# Nanobody variants against phosphoribosylglycinamide formyltransferase

The target is phosphoribosylglycinamide formyltransferase from Planctomycetota.

Target sequence: MSDASSLRLVVLLSGSGRTLENLLEAIAAGRLPARVVAVVSSRPDVRGVAIATRAGLPVHVLPPAGRAVEDWSSAIFAVCRTADADLVVMAGFLHLVRIPADFAGRVVNIHPSLLPAFGGRGFHGMHVHRAVLDRGCTVSGCTVHLVDDEYDHGRILLQETVPVLPDDTPESLAARVFAAECRALPEAIRRIATPHS

Starting nanobody, numbered sequentially along the chain: DVQLVESGGGLVQAGGSLRLSCAASGFTINEYIMYWGRQAPGKGREWVSGIFPSGSFKAYAKSVKGRFTISRDNAKNTLYLQMNNLKPEDTALYYCARRSDSDPGIYYWGQGTQVTVSS

The predicted pose of the binder on its target:
């Protein structure tokens, strides 16, 4: 796979950057024919920024505070446009954005549940896993999906299931779901980047 | 030499359909994201649609989603745009594009094919 045909990714994050770290690892190992060309963080001084900086990636910190969502989204997508992104990957990004016309259908997210269950406003991080356990689910998982103007309503690209075990805590379930996310997100992107034979 | 040649444009009444073709030469489209764009009189270029190497992953501008369908035939090295339920605001020069290998943000463009939608 030549560099000229590699898929150009901009990653949006708000925290630890574990998903960014996983993507970089898959790319370095040759498992994912893509390239992270920029990282946008909604917060300064988070581990995700440190990961991007150590990898030599352009990092843009764009906090939402004091900005209308439309103005803030415009700034984010100006970065994506300047980087000539093919896909924008929301990876632990905690905010709603307004997607401009030229990026419609080119923004993807990974969510730590089997959508449509446990999605939407207020379902992020540990809240998802706690809700799964509280409801008594025996199966959980993750979903890679397109982002549109509604929380977690875009077309599903890939799902991966995990079992919920009898003694799971939110933390142990979260860890198992994250392992599934680490397989599902690179696979979804690989499928987008690879011609059907 | 990279060349992109569009065809299939013409005059059509509102509500009608057209199918545009883009014949590529000098490269194979297989591993490239291929795009359709358009430029209406007195306006800048507008992104219309893109199709990724998988062939099944496609993206559309909100203004055309549900009415236009992008497709590719890798064996014929050709990109298509099926345009249904055409509206006067779809009147534009339509062109296909591919990113340059060497320069981010630089694209090879076709010469375009004119689509005119009468009310």
């Amino acid at each position: 796979m030549s560099d000229a045909s590699s898929l150009r990714l901009v990653v949006l994050l708000s925290g630890s950057g574990r998903t960014l770290e996983n993507l970089l690892e898959a790319i370095a190992a040759g498992r994912l024919p893509a390239r992270v060309v920029a990282v946008v963080s909604s917060r300064p001084d988070v581990r995700g920024v440190a990961i991007a900086t150590r990898a030599g990636l352009p990092v843009h910190v764009l906090p939402p505070a004091g900005r209308a969502v439309e103005d803030w989204s415009s700034a984010i997508f100006a970065v994506c446009r300047t980087a000539d992104a093919d896909l924008v990957v929301m990876a632990g990004f905690l905010h709603l954005v307004r997607i401009p016309a030229d990026f419609a259908g080119r923004v993807v997210n990974i969510h730590p549940s089997l959508l449509p269950a446990f999605g939407g406003r207020g379902f992020h991080g540990m809240h998802v896993h706690r809700a799964v356990l509280d409801r008594g689910c025996t199966v959980s998982g993750c979903t890679v999906h397109l982002v549109d103007d509604e929380y977690d309503h875009g077309r599903i690209l890939l799902q991966e299931t995990v079992p919920v075990l009898p003694d799971d805590t939110p933390e142990s379930l979260a860890a198992r779901v994250f392992a599934a996310e680490c397989r599902a997100l690179p696979e979804a992107i690989r499928r987008i980047a690879t011609p059907h034979s | 030499d990279v060349q992109l040649v569009e065809s299939g444009g013409g005059l059509v009444q509102a509500g009608g359909s057209l199918r545009l073709s883009c014949a590529a030469s000098g490269f194979t489209i297989n591993e490239y994201i291929m795009y359709w764009g358009r430029q209406a009189p007195g306006k800048g270029r507008e992104w219309v649609s893109g199709i990724f190497p998988s062939g099944s992953f496609k993206a559309y501008a909100k203004s055309v989603k549900g009415r236009f369908t992008i497709s590719r035939d890798n064996a014929k090295n050709t990109l298509y745009l099926q345009m249904n339920n055409l509206k006067p605001e779809d009147t534009a020069l339509y062109y296909c594009a591919r990113r340059s290998d060497s320069d981010p943000g630089i694209y090879y463009w076709g010469q375009g094919t004119q689509v005119t939608v009468s009310s």

All structures and outcomes here are computed predictions about the interface, and none is measured.

## F52E

In the starting design, the first baseline, Phe52 of CDR2 lies against the target's Leu7, Asp86, Arg106 and Ile192. F52E replaces its ring with a carboxylate.

The variant is predicted to bind more loosely than the baseline and is set aside. It has no reliable pose, so its contacts are unknown. Glutamate probably cannot cover the partly nonpolar surface under the ring.

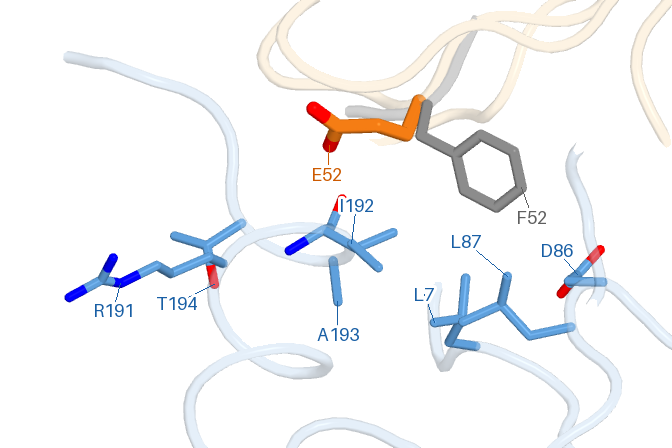
F52E laid onto the baseline pose, with the old side chain gray, the new one orange and target residues, including Leu7, Asp86 and Ile192, blue. Each close-up shows one of several predicted models, with close polar atoms joined by dashes; a bond that most other predictions lack is treated as absent in the text.

## P104G

Pro104 in CDR3 only grazes the target's Arg8 and Asp84. P104G exchanges the most constrained backbone for the most flexible.

The predicted effect on engagement is an improvement, and P104G joins the baseline. Gly104 makes no lasting contact with the target, so contacts do not explain the gain. A freer loop may help its neighbors settle against the target.

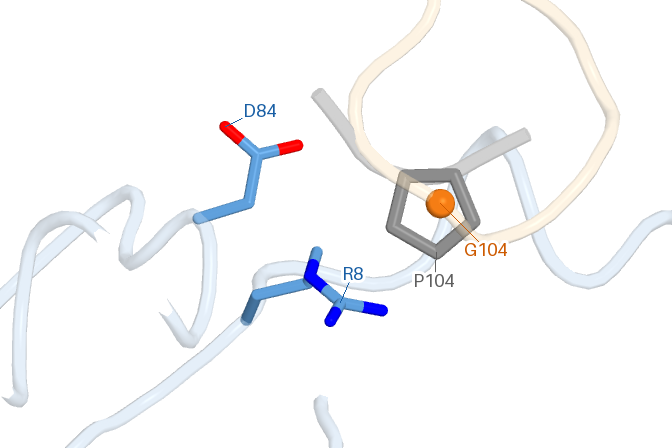
P104G beside target Arg8 and Asp84.

## F52I

F52I puts a branched hydrocarbon where the binder's Phe52 meets target Leu7, Asp86, Arg106 and Ile192.

The variant is predicted to perform far worse than the baseline, and Phe52 stays. The binder cannot be placed with confidence. Since both a charged and a nonpolar replacement lose, this site likely needs the breadth and flatness of the ring.

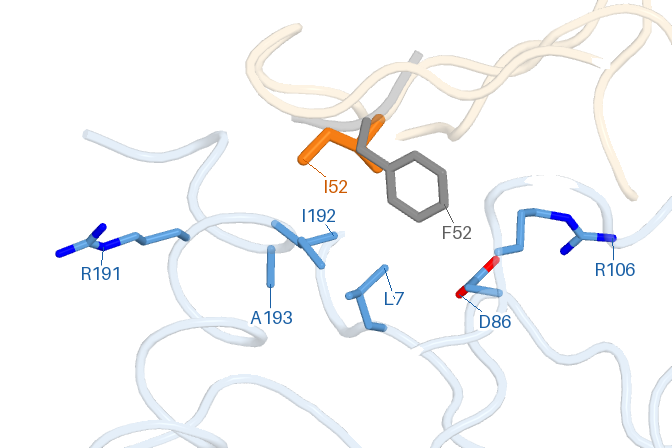
F52I among target Leu7, Asp86, Arg106 and Ile192.

## I33V

Ile33 in CDR1 rests on the target's Leu7 and Asp86. I33V shortens it by one carbon and keeps its branching.

Modelled binding is far tighter than the baseline's, so I33V is carried forward with P104G. Val33 still touches Asp86 but no longer reaches Leu7. The binder's Tyr32 gains contact with target Ser5, while its Arg99 loses a salt bridge to target Asp84. The smaller side chain may let CDR1 seat more comfortably, though these contacts alone hardly explain so large a gain.

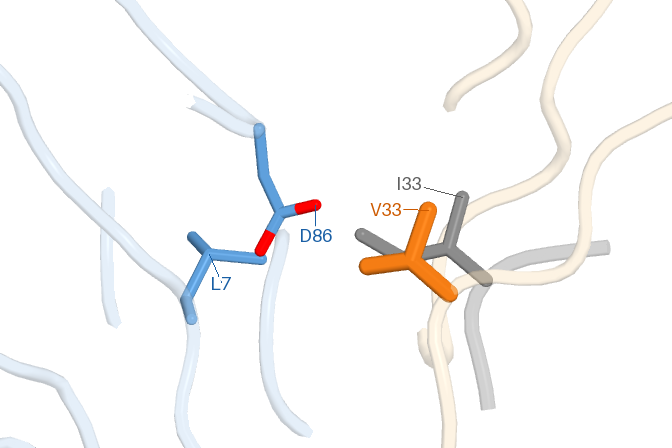
I33V beside target Leu7 and Asp86.

## F57V

Phe57 in CDR2 covers a hydrophobic patch formed by the target's strand residues Leu87, Leu146 and Leu157 and helix residue Ile192. F57V keeps the position nonpolar but makes it smaller.

The computed result is a large loss of engagement, and the edit is dropped. No dependable pose emerges. Valine is probably too short to span the patch.

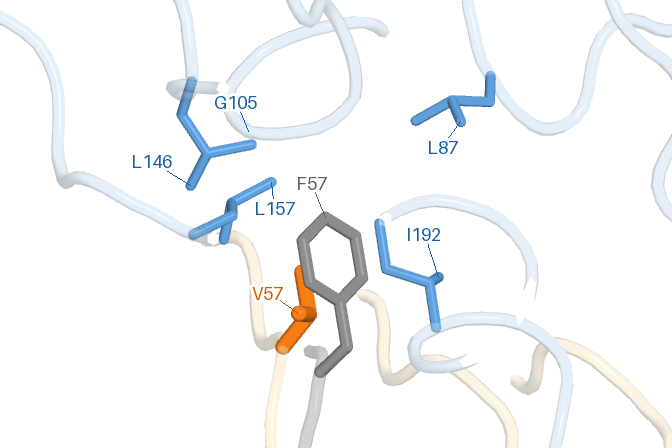
F57V with target Leu87, Leu146, Leu157 and Ile192.

## S54R

Ser54 in CDR2 sits against the target's Ile192 and His196, with a backbone-to-backbone hydrogen bond to the former and a backbone hydrogen bond to the latter. S54R introduces a long, positive side chain.

In the prediction this variant fares far worse than the baseline, which stands. Its placement is uncertain. Backbone pairing requires a close approach, and arginine's bulk may prevent it.

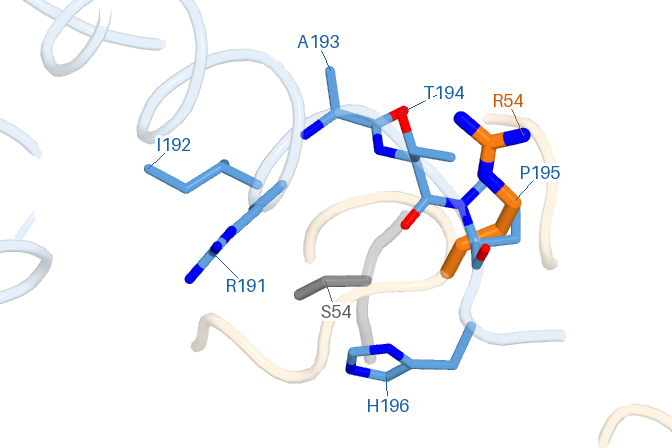
S54R laid onto the baseline pose, near target Arg191, Ile192 and His196.

## N30F

Asn30 in CDR1 touches the target's Pro195. N30F offers that proline an aromatic ring.

Binding is expected to be about level with the baseline, and Asn30 is retained. Phe30 touches the same proline. The binder's Asp101 gains contact with target Ala4, and its Ser54 loses the hydrogen bond to target His196. These shifts may cancel, or a ring beside the target's terminal loop may bury little extra surface.

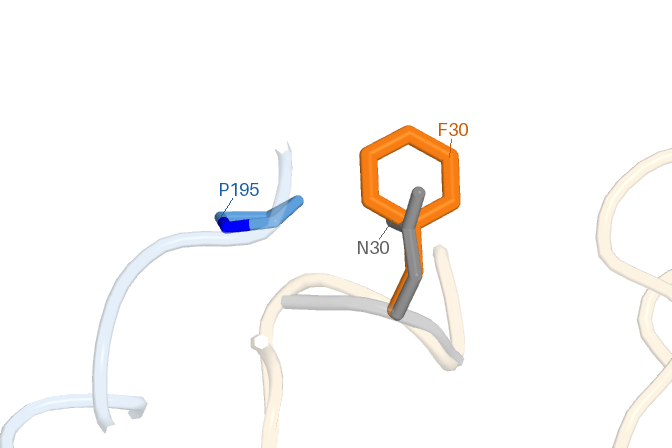
N30F beside target Pro195.

## R98K

Arg98, at the base of CDR3, has only a glancing contact with the target's Ala4. R98K keeps the charge but replaces the guanidinium group with an amine.

Predicted engagement falls sharply, so Arg98 stays. Lys98 has no consistent target contact, and the binder's Asn30 and Tyr32 lose their contacts with target Pro195 and Ala4, respectively. Those losses in CDR1 suggest that arginine supports the binder's loops in a way that charge alone cannot.

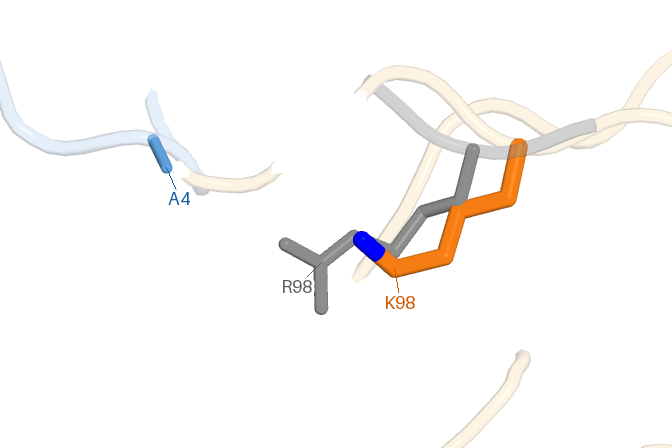
R98K near target Ala4.

## S54T

S54T adds a methyl group to the binder's Ser54, which touches and hydrogen-bonds to target Ile192 and His196. The hydroxyl is preserved.

The variant is modelled as far poorer than the baseline and is not kept. No trustworthy pose is found. The site seems too tight even for threonine, whose branch could also disturb the backbone shape that pairs with Ile192.

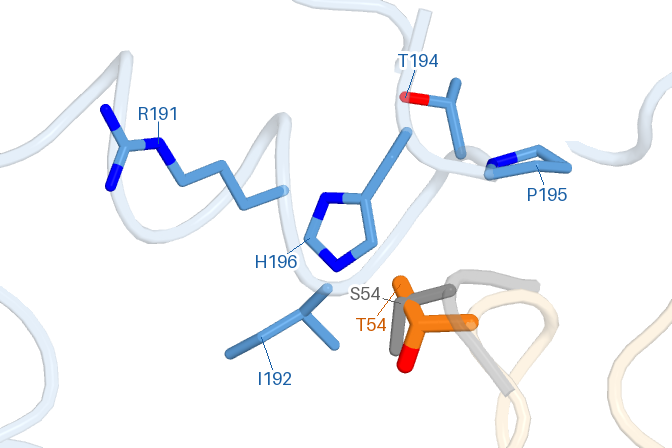
S54T with target Ile192, Pro195 and His196.

## S54D

S54D places a short acidic side chain where the binder's Ser54 meets target Ile192 and His196.

Predicted binding is far looser than the baseline's, and serine remains. The pose is again unresolved. Positive, neutral and negative replacements all lose and all are larger than serine, which points to size more than charge.

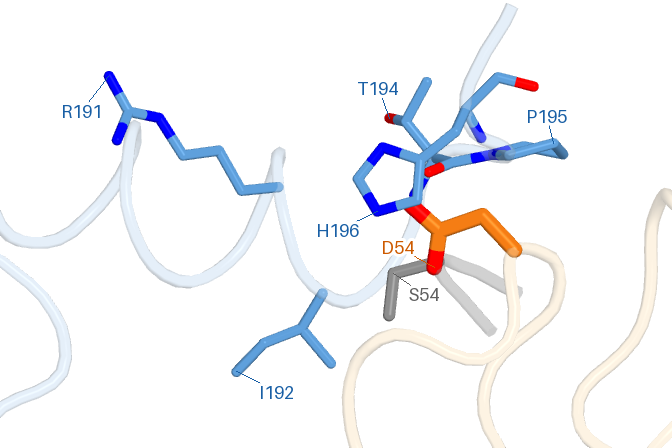
S54D laid onto the baseline pose, near target Arg191, Ile192 and His196.

## Y32D

Tyr32 in CDR1 lies against Ala4 and Ser5 in the target's N-terminal loop. Y32D trades its ring for a small charged group.

The outcome for engagement is a large predicted loss, and the baseline is unchanged. The variant has no credible pose. Aspartate probably lacks the surface to support that loop, and it is costly to remove from water.

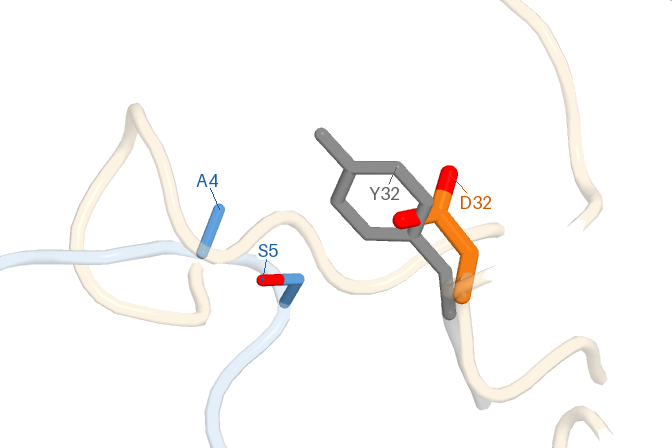
Y32D laid onto the baseline pose, beside target Ala4 and Ser5.

## S100K

Ser100 in CDR3 just brushes the target's Ala4. S100K adds length and a positive charge.

The variant is predicted to outperform the baseline, and S100K joins P104G and I33V. Lys100 still only brushes Ala4, but the binder's Arg99 regains its salt bridge to target Asp84. The binder also gives up Val33's contact with target Asp86, Ser54's hydrogen bond to target His196 and Asp103's salt bridge to target Arg35. The benefit is probably indirect, perhaps through a shift in CDR3 or added positive charge toward the target's aspartates.

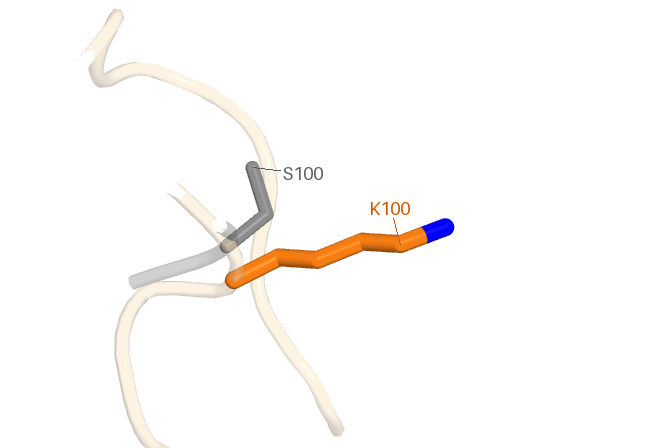
Close-up of S100K, with no target residue near enough to be drawn.

## D103Y

Asp103 in CDR3 makes a backbone hydrogen bond with the target's Arg8. D103Y replaces the small acid with a large aromatic residue.

The binder is predicted to hold far more loosely than the baseline, so Asp103 stays. The pose changes: Tyr103 lies against target His153, Gly154 and Arg155, and pairs its backbone with that of Arg155. These contacts apparently do not make up for leaving the original arrangement, which aspartate may help CDR3 maintain.

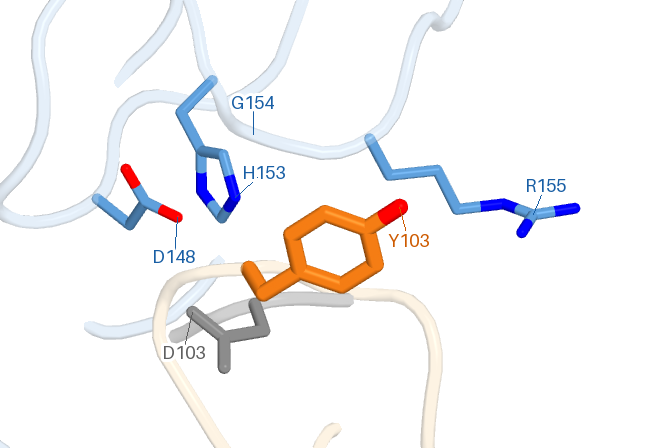
D103Y with the baseline binder laid onto the variant's pose, near target His153, Gly154 and Arg155.

## D101L

Asp101 in CDR3 makes marginal contact with the target's Ala4. D101L substitutes a hydrophobic side chain of similar shape.

Computed engagement drops steeply, and the edit is left out. The binder adopts a different pose, with Leu101 on target Leu146 and Ile192, part of the patch that its Phe57 covers in the baseline. An exposed leucine may compete for that patch and favor a poorer orientation.

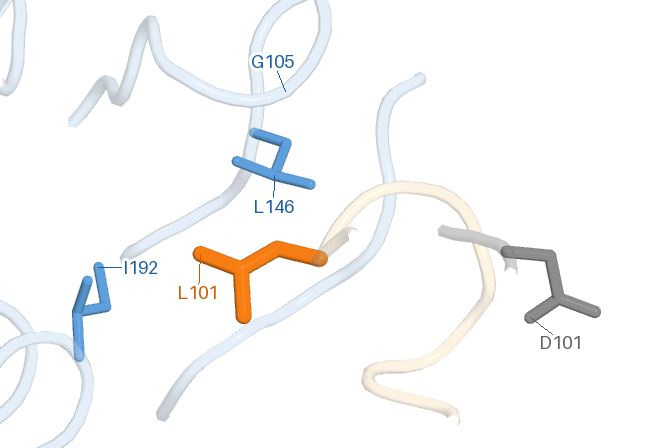
D101L with the baseline binder laid onto the variant's pose, near target Gly105, Leu146 and Ile192.

## F57V in the presence of S100K

F57V is now made on the baseline carrying Lys100, where the binder's Phe57 still spans target Leu87, Leu146, Leu157 and Ile192.

Its predicted performance is far below the baseline's, and Phe57 is retained. Val57 reaches only Ile192. The binder's Glu31, Trp47 and Phe52 gain contacts with target Met1, Ala101 and Leu87, respectively, while its Asn30, Pro53 and Lys62 lose those with target Pro195, Thr194 and Ala101. This supports the inference that valine is too small for the patch.

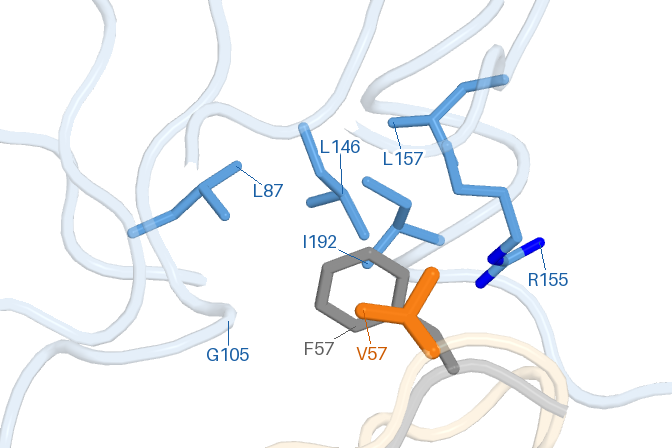
F57V in the presence of S100K, with target Leu87, Leu146, Leu157 and Ile192.

## I33V/S100K/P104G

The best design overall is I33V/S100K/P104G. It is predicted to bind far better than the start, with a confidently modelled interface.

Final sequence: DVQLVESGGGLVQAGGSLRLSCAASGFTINEYVMYWGRQAPGKGREWVSGIFPSGSFKAYAKSVKGRFTISRDNAKNTLYLQMNNLKPEDTALYYCARRKDSDGGIYYWGQGTQVTVSS

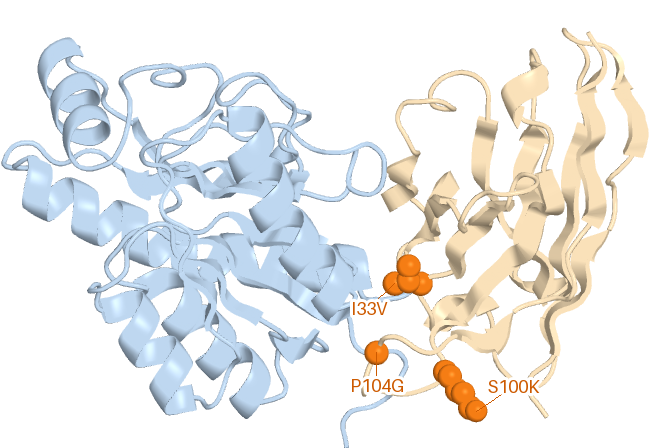
The whole final complex, with the target pale blue, the binder pale orange and the side chains changed by I33V/S100K/P104G as orange spheres.

## What the target wants from a binder

The predictions favor large aromatic side chains in CDR2: Phe52 over target Leu7 and Ile192, and Phe57 across the target's leucine patch. Between them they favor a small Ser54, whose backbone pairs with target Ile192. In CDR1 they favor the Tyr32 ring against the target's N-terminal loop and valine over isoleucine at position 33, while position 30 accepts asparagine or phenylalanine.

The polar side of the modelled interface centers on target Asp84 and Asp86. The binder's Arg99 forms salt bridges to both, supported by hydrogen bonds from its Tyr35, Tyr107 and Gly105 backbone, and its Lys62 pairs with target Asp149. No variant tests these binder residues. Elsewhere in CDR3, the predictions favor Arg98, Lys100 and Gly104, although they scarcely touch the target.

The edits to avoid, by these predictions, are removing the rings at binder positions 32, 52 and 57, enlarging Ser54, exchanging Arg98 for lysine, and replacing Asp101 or Asp103 with hydrophobic or aromatic residues that can draw the binder into another pose.